# Designing a minibinder against the copper chaperone PCu(A)C

The surface covered by this binder runs across several β-strands and the neighbouring loops of PCu(A)C, a copper chaperone from Nitrosomonadales. It mixes hydrophobic side chains with charged and polar ones. The binder has 65 residues and meets the target mostly through three helices.

Target sequence: MRNSVLCLLMLSFAGLAWAGPNDVIVDRVWVGESVPGQNSATLELNITTVKAAKLLAVSSEAADKVEIHSVSRHGGKMKTHVVDSLRLPAHRTTAFGSHRLFLIMQGLKKELNVGERIPLNIVVEYANKRRQTIAVEATVKKMALSYKHLGKDEVHDHR

Starting binder: EEEVRIRANGYELIISKKYFKALAKRYPELLREFIKGFLNSGSGDEFNYSQFLKFGIKIREVKPE

Every structure and outcome here is a model's prediction, not an experimental measurement. Each variant is compared with the parent sequence, the best design up to that point.

## 1. Tyr27 to Phe, Glu46 to Arg

Problem: What happens when the binder's loop residue Tyr27 goes to Phe and Glu46, in helix 3, to Arg?

Solution: Computed binding goes down sharply, and no reliable pose emerges. In the parent, Tyr27 hydrogen-bonds to the target's Glu33 and Met143 backbone, while Glu46 forms a salt bridge with the target's Arg100. Charge repulsion from Arg46 is a plausible cause, though the swaps cannot be separated.

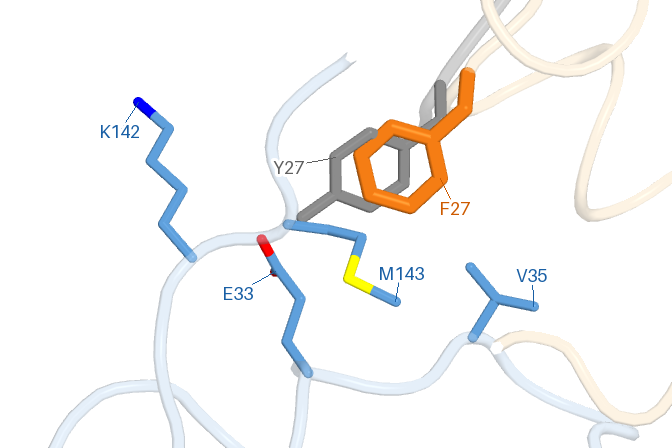
Tyr27 to Phe near target Glu33, Val35 and Met143, with the old side chain gray, the new one orange and target residues blue. In every panel, a dashed line is a polar contact in that particular model; the text follows the consensus of the predictions, so the two can differ.

## 2. Tyr27 to Arg, Glu33 to Asp

Problem: How does the binder fare with Tyr27 to Arg and, in helix 2, Glu33 to Asp?

Solution: This is a much poorer predicted binder. Arg27 pairs with the target's Glu33 but gives up the ring's packing against target Val35 and Met143. The binder's Asp33 touches target Tyr147 instead of Leu145. One new salt bridge apparently cannot repay the losses.

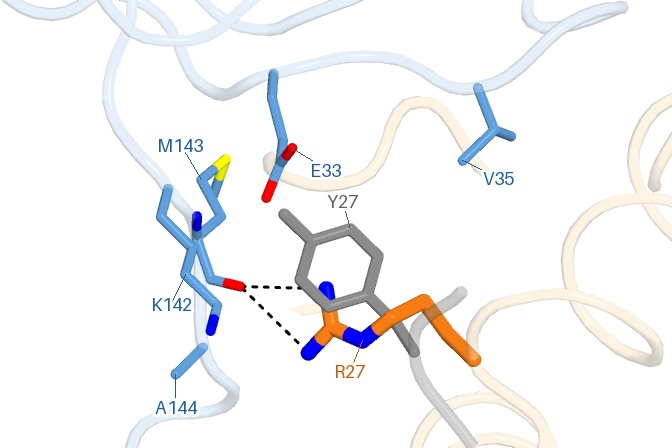
Tyr27 to Arg beside target Glu33, Val35 and Met143.

## 3. Tyr27 to Asn, Glu46 to Asp

Problem: What follows from shortening two binder side chains, Tyr27 to Asn and Glu46 to Asp?

Solution: Computed binding falls steeply, with no dependable placement of the binder. Asn lacks the ring that covers target Val35 and Met143. Asp keeps the charge but may not reach target Arg100 as well.

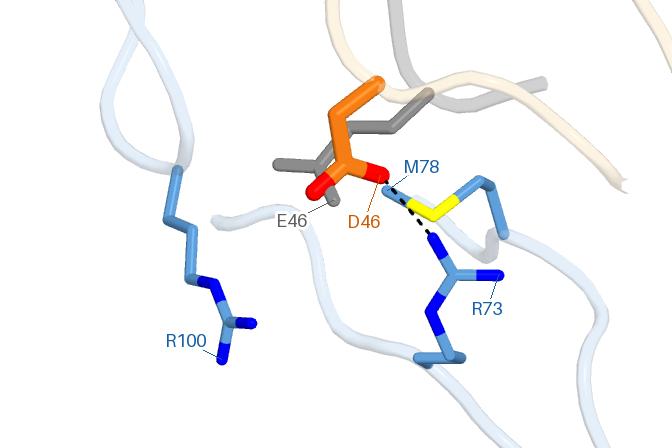
Glu46 to Asp near target Arg73, Met78 and Arg100.

## 4. Leu30 to Tyr, Glu33 to Asp

Problem: Within the binder's helix 2, what do Leu30 to Tyr and Glu33 to Asp do?

Solution: Computed binding goes down. Leu30 lies against the target's Met143, Ala144 and Leu145, whereas Tyr30 rests on target Tyr147, and Asp33 only grazes target Leu150. Both positions let go of Leu145, which may be the cost.

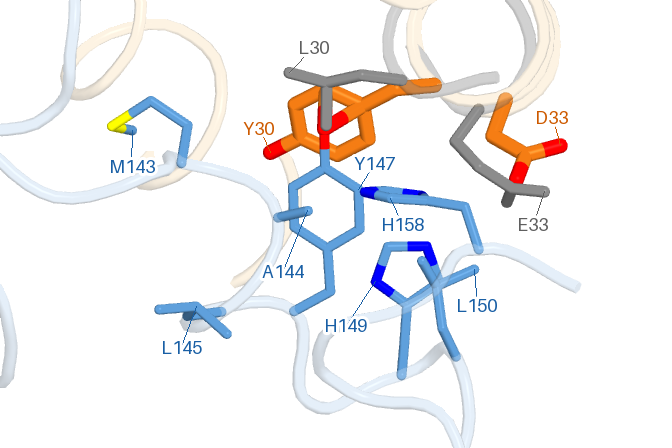
Leu30 to Tyr and Glu33 to Asp near target Met143, Leu145, Tyr147 and Leu150.

## 5. Glu33 to Asp, Leu53 to Ala

Problem: Suppose the binder's Glu33 goes to Asp and Leu53, in helix 3, to Ala. What then?

Solution: The result is a far poorer predicted binder. Asp33 again trades target Leu145 for Tyr147. Ala53 still touches target Phe102 and adds a backbone hydrogen bond to target Thr42, but a methyl group probably covers this hydrophobic patch too thinly.

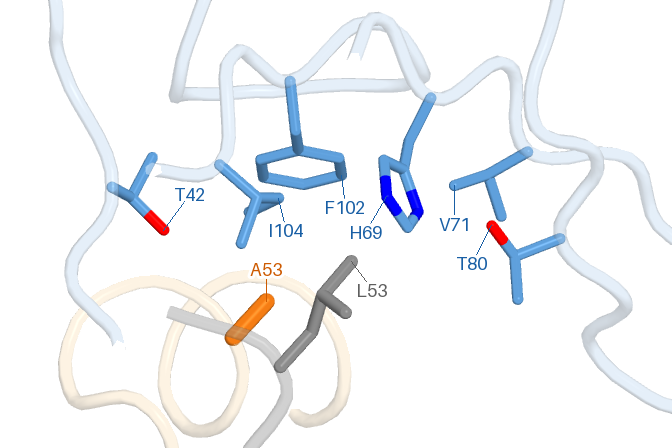
Leu53 to Ala among target Thr42, Val71, Thr80 and Phe102.

## 6. Tyr27 to Asn, Glu46 to Tyr

Problem: What comes of Tyr27 to Asn together with Glu46 to Tyr in the binder?

Solution: Computed binding drops a long way, and the pose is uncertain. The variant lacks both the ring over target Val35 and the negative charge facing target Arg100. Either loss could contribute.

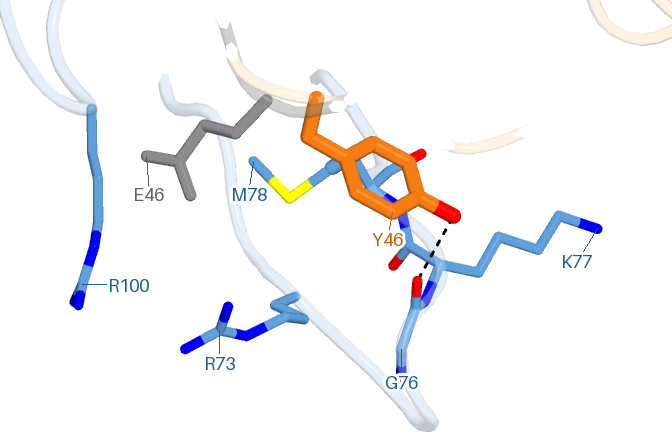
Glu46 to Tyr near target Arg73, Met78 and Arg100.

## 7. Tyr11 to Met, Glu46 to Gln

Problem: How do the binder swaps Tyr11 to Met, in strand 2, and Glu46 to Gln play out?

Solution: They give a poorer predicted binder. Tyr11 only brushes target Lys77, and neither new residue holds a steady contact. Gln has nearly the shape of Glu, so its separation from target Met78 and Arg100 suggests that charge matters here.

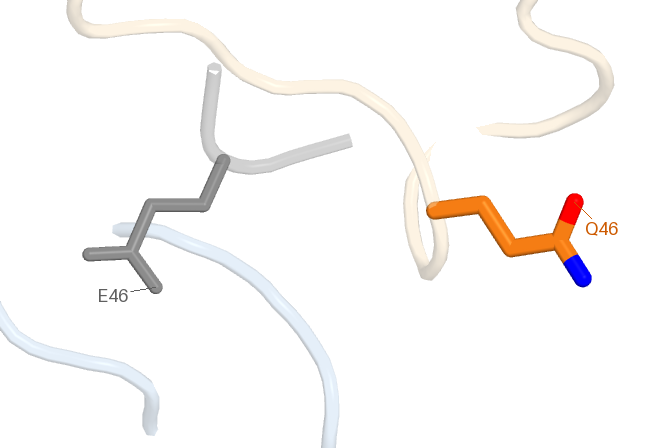
Glu46 to Gln, with the old binder laid onto the new pose and no target residue close enough to draw.

## 8. Glu33 to Trp, Glu46 to Tyr

Problem: What if two binder acids become aromatic, Glu33 to Trp and Glu46 to Tyr?

Solution: Down goes computed binding. The binder shifts, Trp33 meets target Leu150 instead of Leu145, and Tyr46 finds no lasting partner. The binder's Tyr49 also leaves target Val71. Bulk seems no substitute for the original fit.

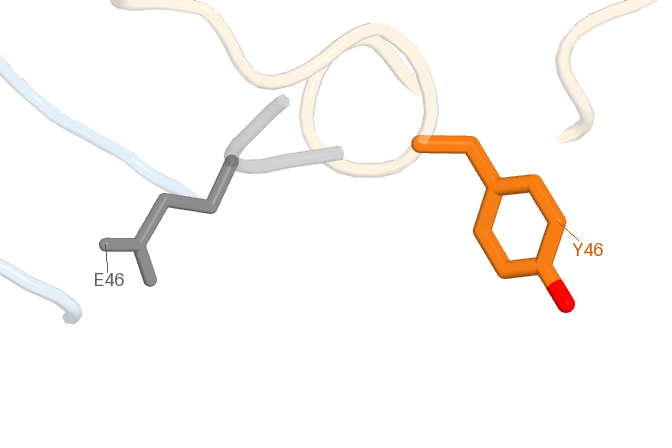
Glu46 to Tyr, with the old binder laid onto the new pose and no target residue near enough to show.

## 9. Glu33 to Gly, Glu46 to Ala

Problem: And if the same binder acids are trimmed, Glu33 to Gly and Glu46 to Ala?

Solution: This variant is a poorer predicted binder. Ala46 keeps contact with target Met78 but cannot pair with target Arg100. Gly33 scarcely reaches target Leu150, and glycine may also loosen the helix.

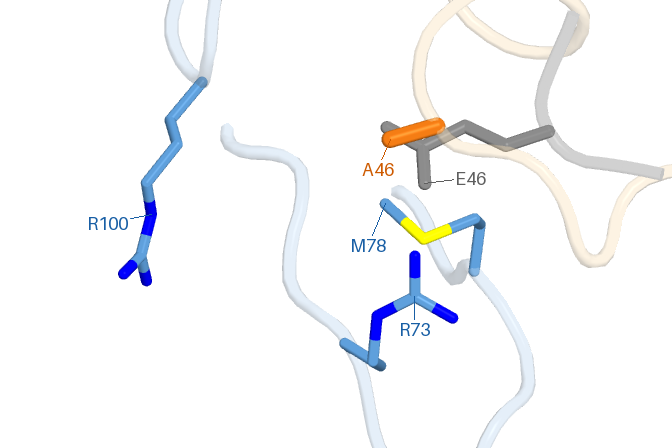
Glu46 to Ala near target Arg73, Met78 and Arg100.

## 10. Gly44 to Asp, Leu53 to Ile

Problem: What is the effect of Gly44 to Asp, in a binder loop, with Leu53 to Ile?

Solution: Computed binding goes up, and this variant becomes the parent sequence. Ile53 keeps target Phe102 and also reaches target Thr80, so its branched shape may suit the strand surface. Asp44 retains the backbone hydrogen bond to target Arg73 and brings negative charge to a basic region. The binder's Glu46 gains a hydrogen bond to target His99. Either swap could be responsible.

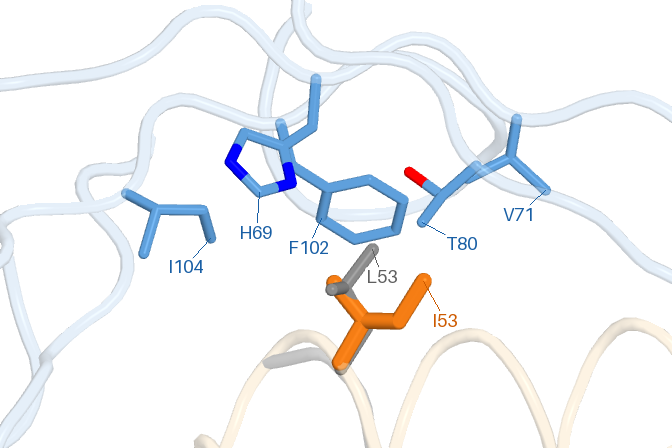
Leu53 to Ile among target Val71, Thr80, Phe102 and Ile104.

## 11. Tyr27 to Gly, Glu46 to Arg

Problem: How does the new parent respond to Tyr27 to Gly and Glu46 to Arg?

Solution: It becomes a much poorer predicted binder, without a trustworthy pose. Gly offers no side chain to target Glu33, Val35 or Met143. Arg46 replaces an acid that engages target His99 and Arg100, and would likely repel the latter.

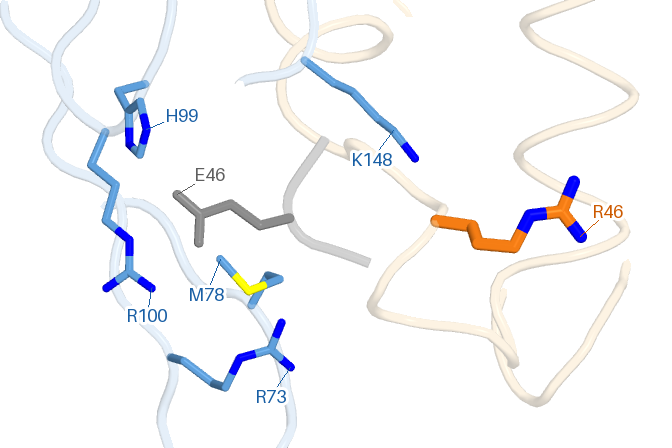
Glu46 to Arg near target Met78, His99 and Arg100, with the variant laid onto the earlier design's pose.

## 12. Ile53 to Asn, Glu61 to Arg

Problem: Where do Ile53 to Asn and Glu61 to Arg, in strand 3, leave the binder?

Solution: Computed binding goes down by a wide margin. Polar Asn53 abandons target Thr80 and Phe102, and Arg61 puts positive charge beside target Lys77. The binder moves, losing its bonds to target Arg73, His99 and Arg100. Both swaps look chemically mismatched.

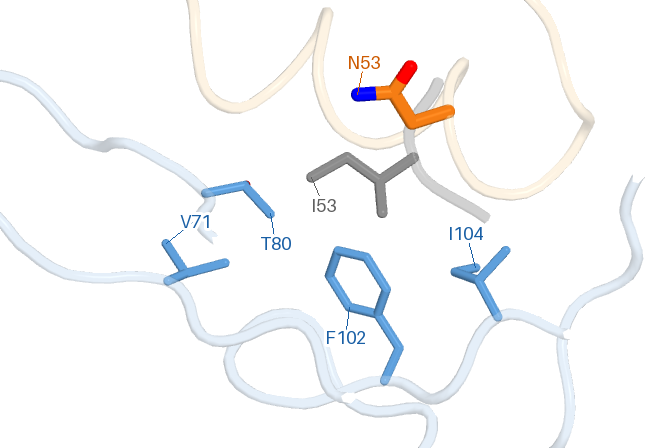
Ile53 to Asn near target Val71, Thr80, Phe102 and Ile104.

## 13. Tyr19 to Arg, Ser50 to Arg

Problem: What do Tyr19 to Arg, in binder helix 1, and Ser50 to Arg, in helix 3, bring?

Solution: Computed binding stays about level, so the parent is kept. Arg19 loses target Val35 but hydrogen-bonds to target Gln38. Arg50 keeps target Phe102 and adds His99, while the binder's Glu46 loses its bond to that histidine. Gains and losses seem to cancel.

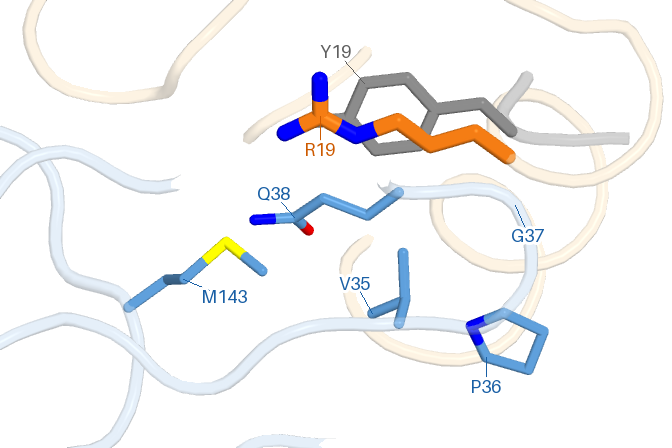
Tyr19 to Arg beside target Val35, Gly37 and Gln38.

## 14. Ala22 to Ser, Tyr27 to Phe

Problem: What changes with Ala22 to Ser, in binder helix 1, and Tyr27 to Phe?

Solution: Predicted binding is essentially unchanged, and the parent stays. The pose shifts, and Ser22 adds a hydrogen bond to the backbone of target Pro36. Phe27 loses the tyrosine's hydrogen bonds but still lies against target Glu33, Val35 and Met143. The ring may matter more than the hydroxyl, although Ser22 could be compensating.

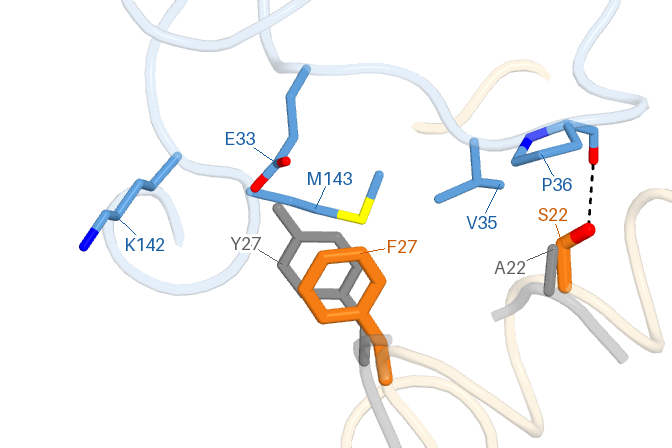
Tyr27 to Phe and Ala22 to Ser near target Glu33, Val35, Pro36 and Met143.

## 15. Ser41 to Thr, Phe47 to Ser

Problem: How about Ser41 to Thr, in binder helix 2, with Phe47 to Ser, in helix 3?

Solution: The pair makes a poorer predicted binder. Position 41 has no stable target contact in either form. Phe47 spans target Ser146, Tyr147 and Lys148, whereas Ser47 hardly reaches Lys148, so the missing ring is the likelier cause.

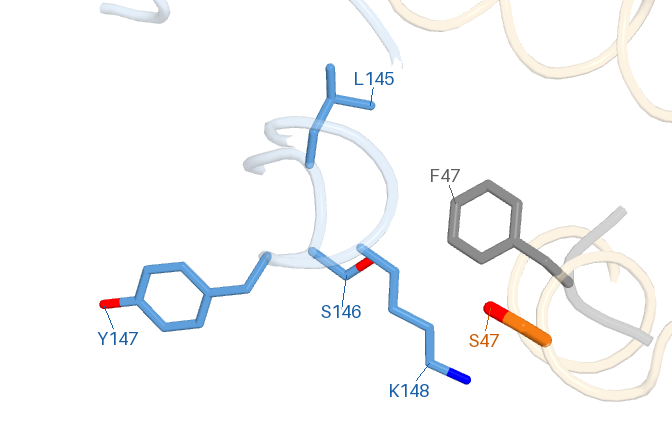
Phe47 to Ser beside target Ser146, Tyr147 and Lys148.

## 16. Ala22 to Met, Leu23 to Asn

Problem: What happens to the binder with the neighbouring swaps Ala22 to Met and Leu23 to Asn?

Solution: Computed binding goes down markedly. Met22 keeps target Val35 but loses Pro36. Asn23 gives up leucine's packing on target Val35 and Met143, and the binder's Tyr27 leaves Val35 too. Added bulk and polarity probably disrupt this close hydrophobic fit.

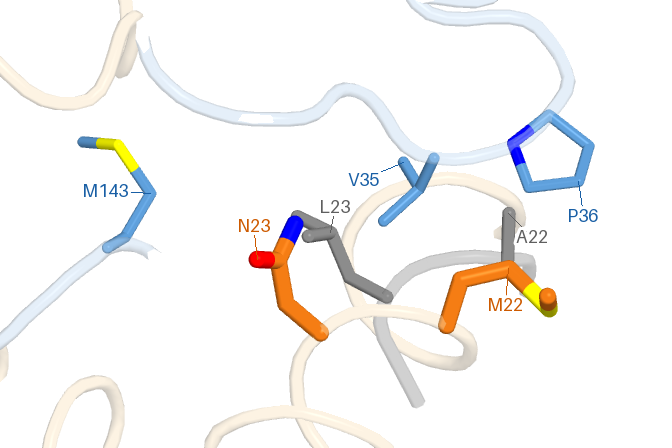
Ala22 to Met and Leu23 to Asn near target Val35, Pro36 and Met143.

## 17. Phe55 to Met, Gly56 to Ala

Problem: At the end of binder helix 3, what do Phe55 to Met and Gly56 to Ala do?

Solution: This is a better predicted binder, and it becomes the parent sequence. Met55 rests on target Leu145, where Phe55 met Met143. Ala56 sits against target Ser40 and Ala41, while glycine only skimmed Ser40. The binder's Asn9 and Tyr11 gain hydrogen bonds to target Lys77 and the Met78 backbone, respectively. The flexible chain and added methyl may seat the helix better, but their shares are unknown.

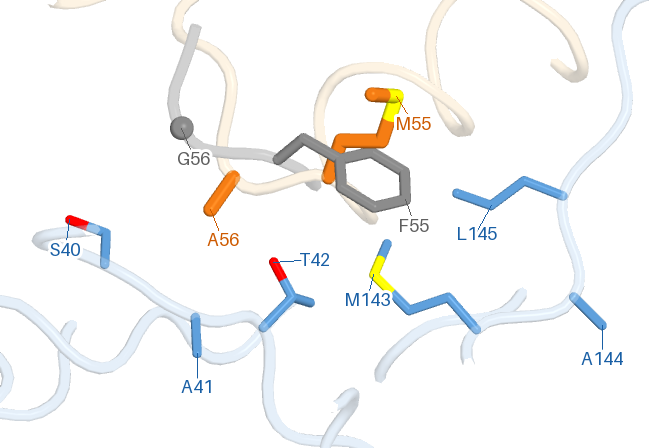
Phe55 to Met and Gly56 to Ala near target Ser40, Ala41, Met143 and Leu145.

## 18. Tyr27 to Phe, Gln51 to Asn

Problem: How does this parent take Tyr27 to Phe with Gln51 to Asn, in helix 3?

Solution: Computed binding falls heavily, and no convincing pose is found. Tyr27 hydrogen-bonds to the target's Glu33, and Gln51 to the backbone of target Ser146. Since Phe27 is tolerated in variant 14, the shorter reach of Asn51 is suspect, though the parent differs here.

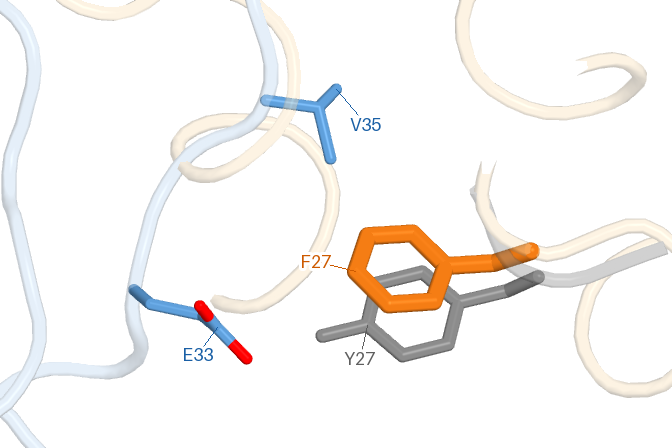
Tyr27 to Phe near target Glu33 and Val35, with the variant laid onto the earlier design's pose.

## What this target wants

The best design is variant 17, which carries Gly44 to Asp, Leu53 to Ile, Phe55 to Met and Gly56 to Ala. It is a far better predicted binder than the start, with a confidently modelled interface.

Final binder: EEEVRIRANGYELIISKKYFKALAKRYPELLREFIKGFLNSGSDDEFNYSQFIKMAIKIREVKPE

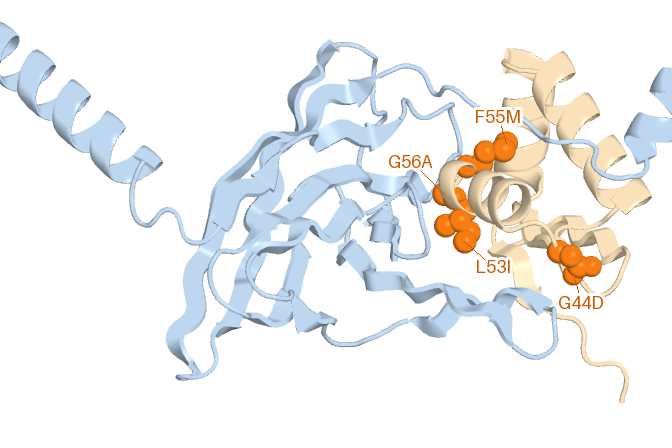
The final complex, with the target pale blue, the binder pale orange and side chains that differ from the start as orange spheres.

Because swaps come in pairs, each preference is an inference. On helix 3, the predictions favor a branched hydrophobic residue at binder position 53 over target Phe102, an aromatic at 47 against target Lys148, and Gln at 51 reaching the target's Ser146 backbone. Met55 and Ala56 together suit target Leu145, Ser40 and Ala41.

Acids are favored along the target's basic edge. In the final model, the binder's Glu46 pairs with target Arg100, Asp44 with Lys77, and Glu61 with Lys79. Every variant that replaces Glu46 is a poorer predicted binder.

Around target Val35 and Pro36, the predictions favor a small residue at binder position 22, Leu at 23 and an aromatic ring at 27. In helix 2 they favor keeping the binder's Leu30 and Glu33, which face target Leu145 and Tyr147.

They disfavor positive charge at binder positions 46 and 61, polar side chains at 23 and 53, and shrinking the residues at 27, 47, 51 or 53.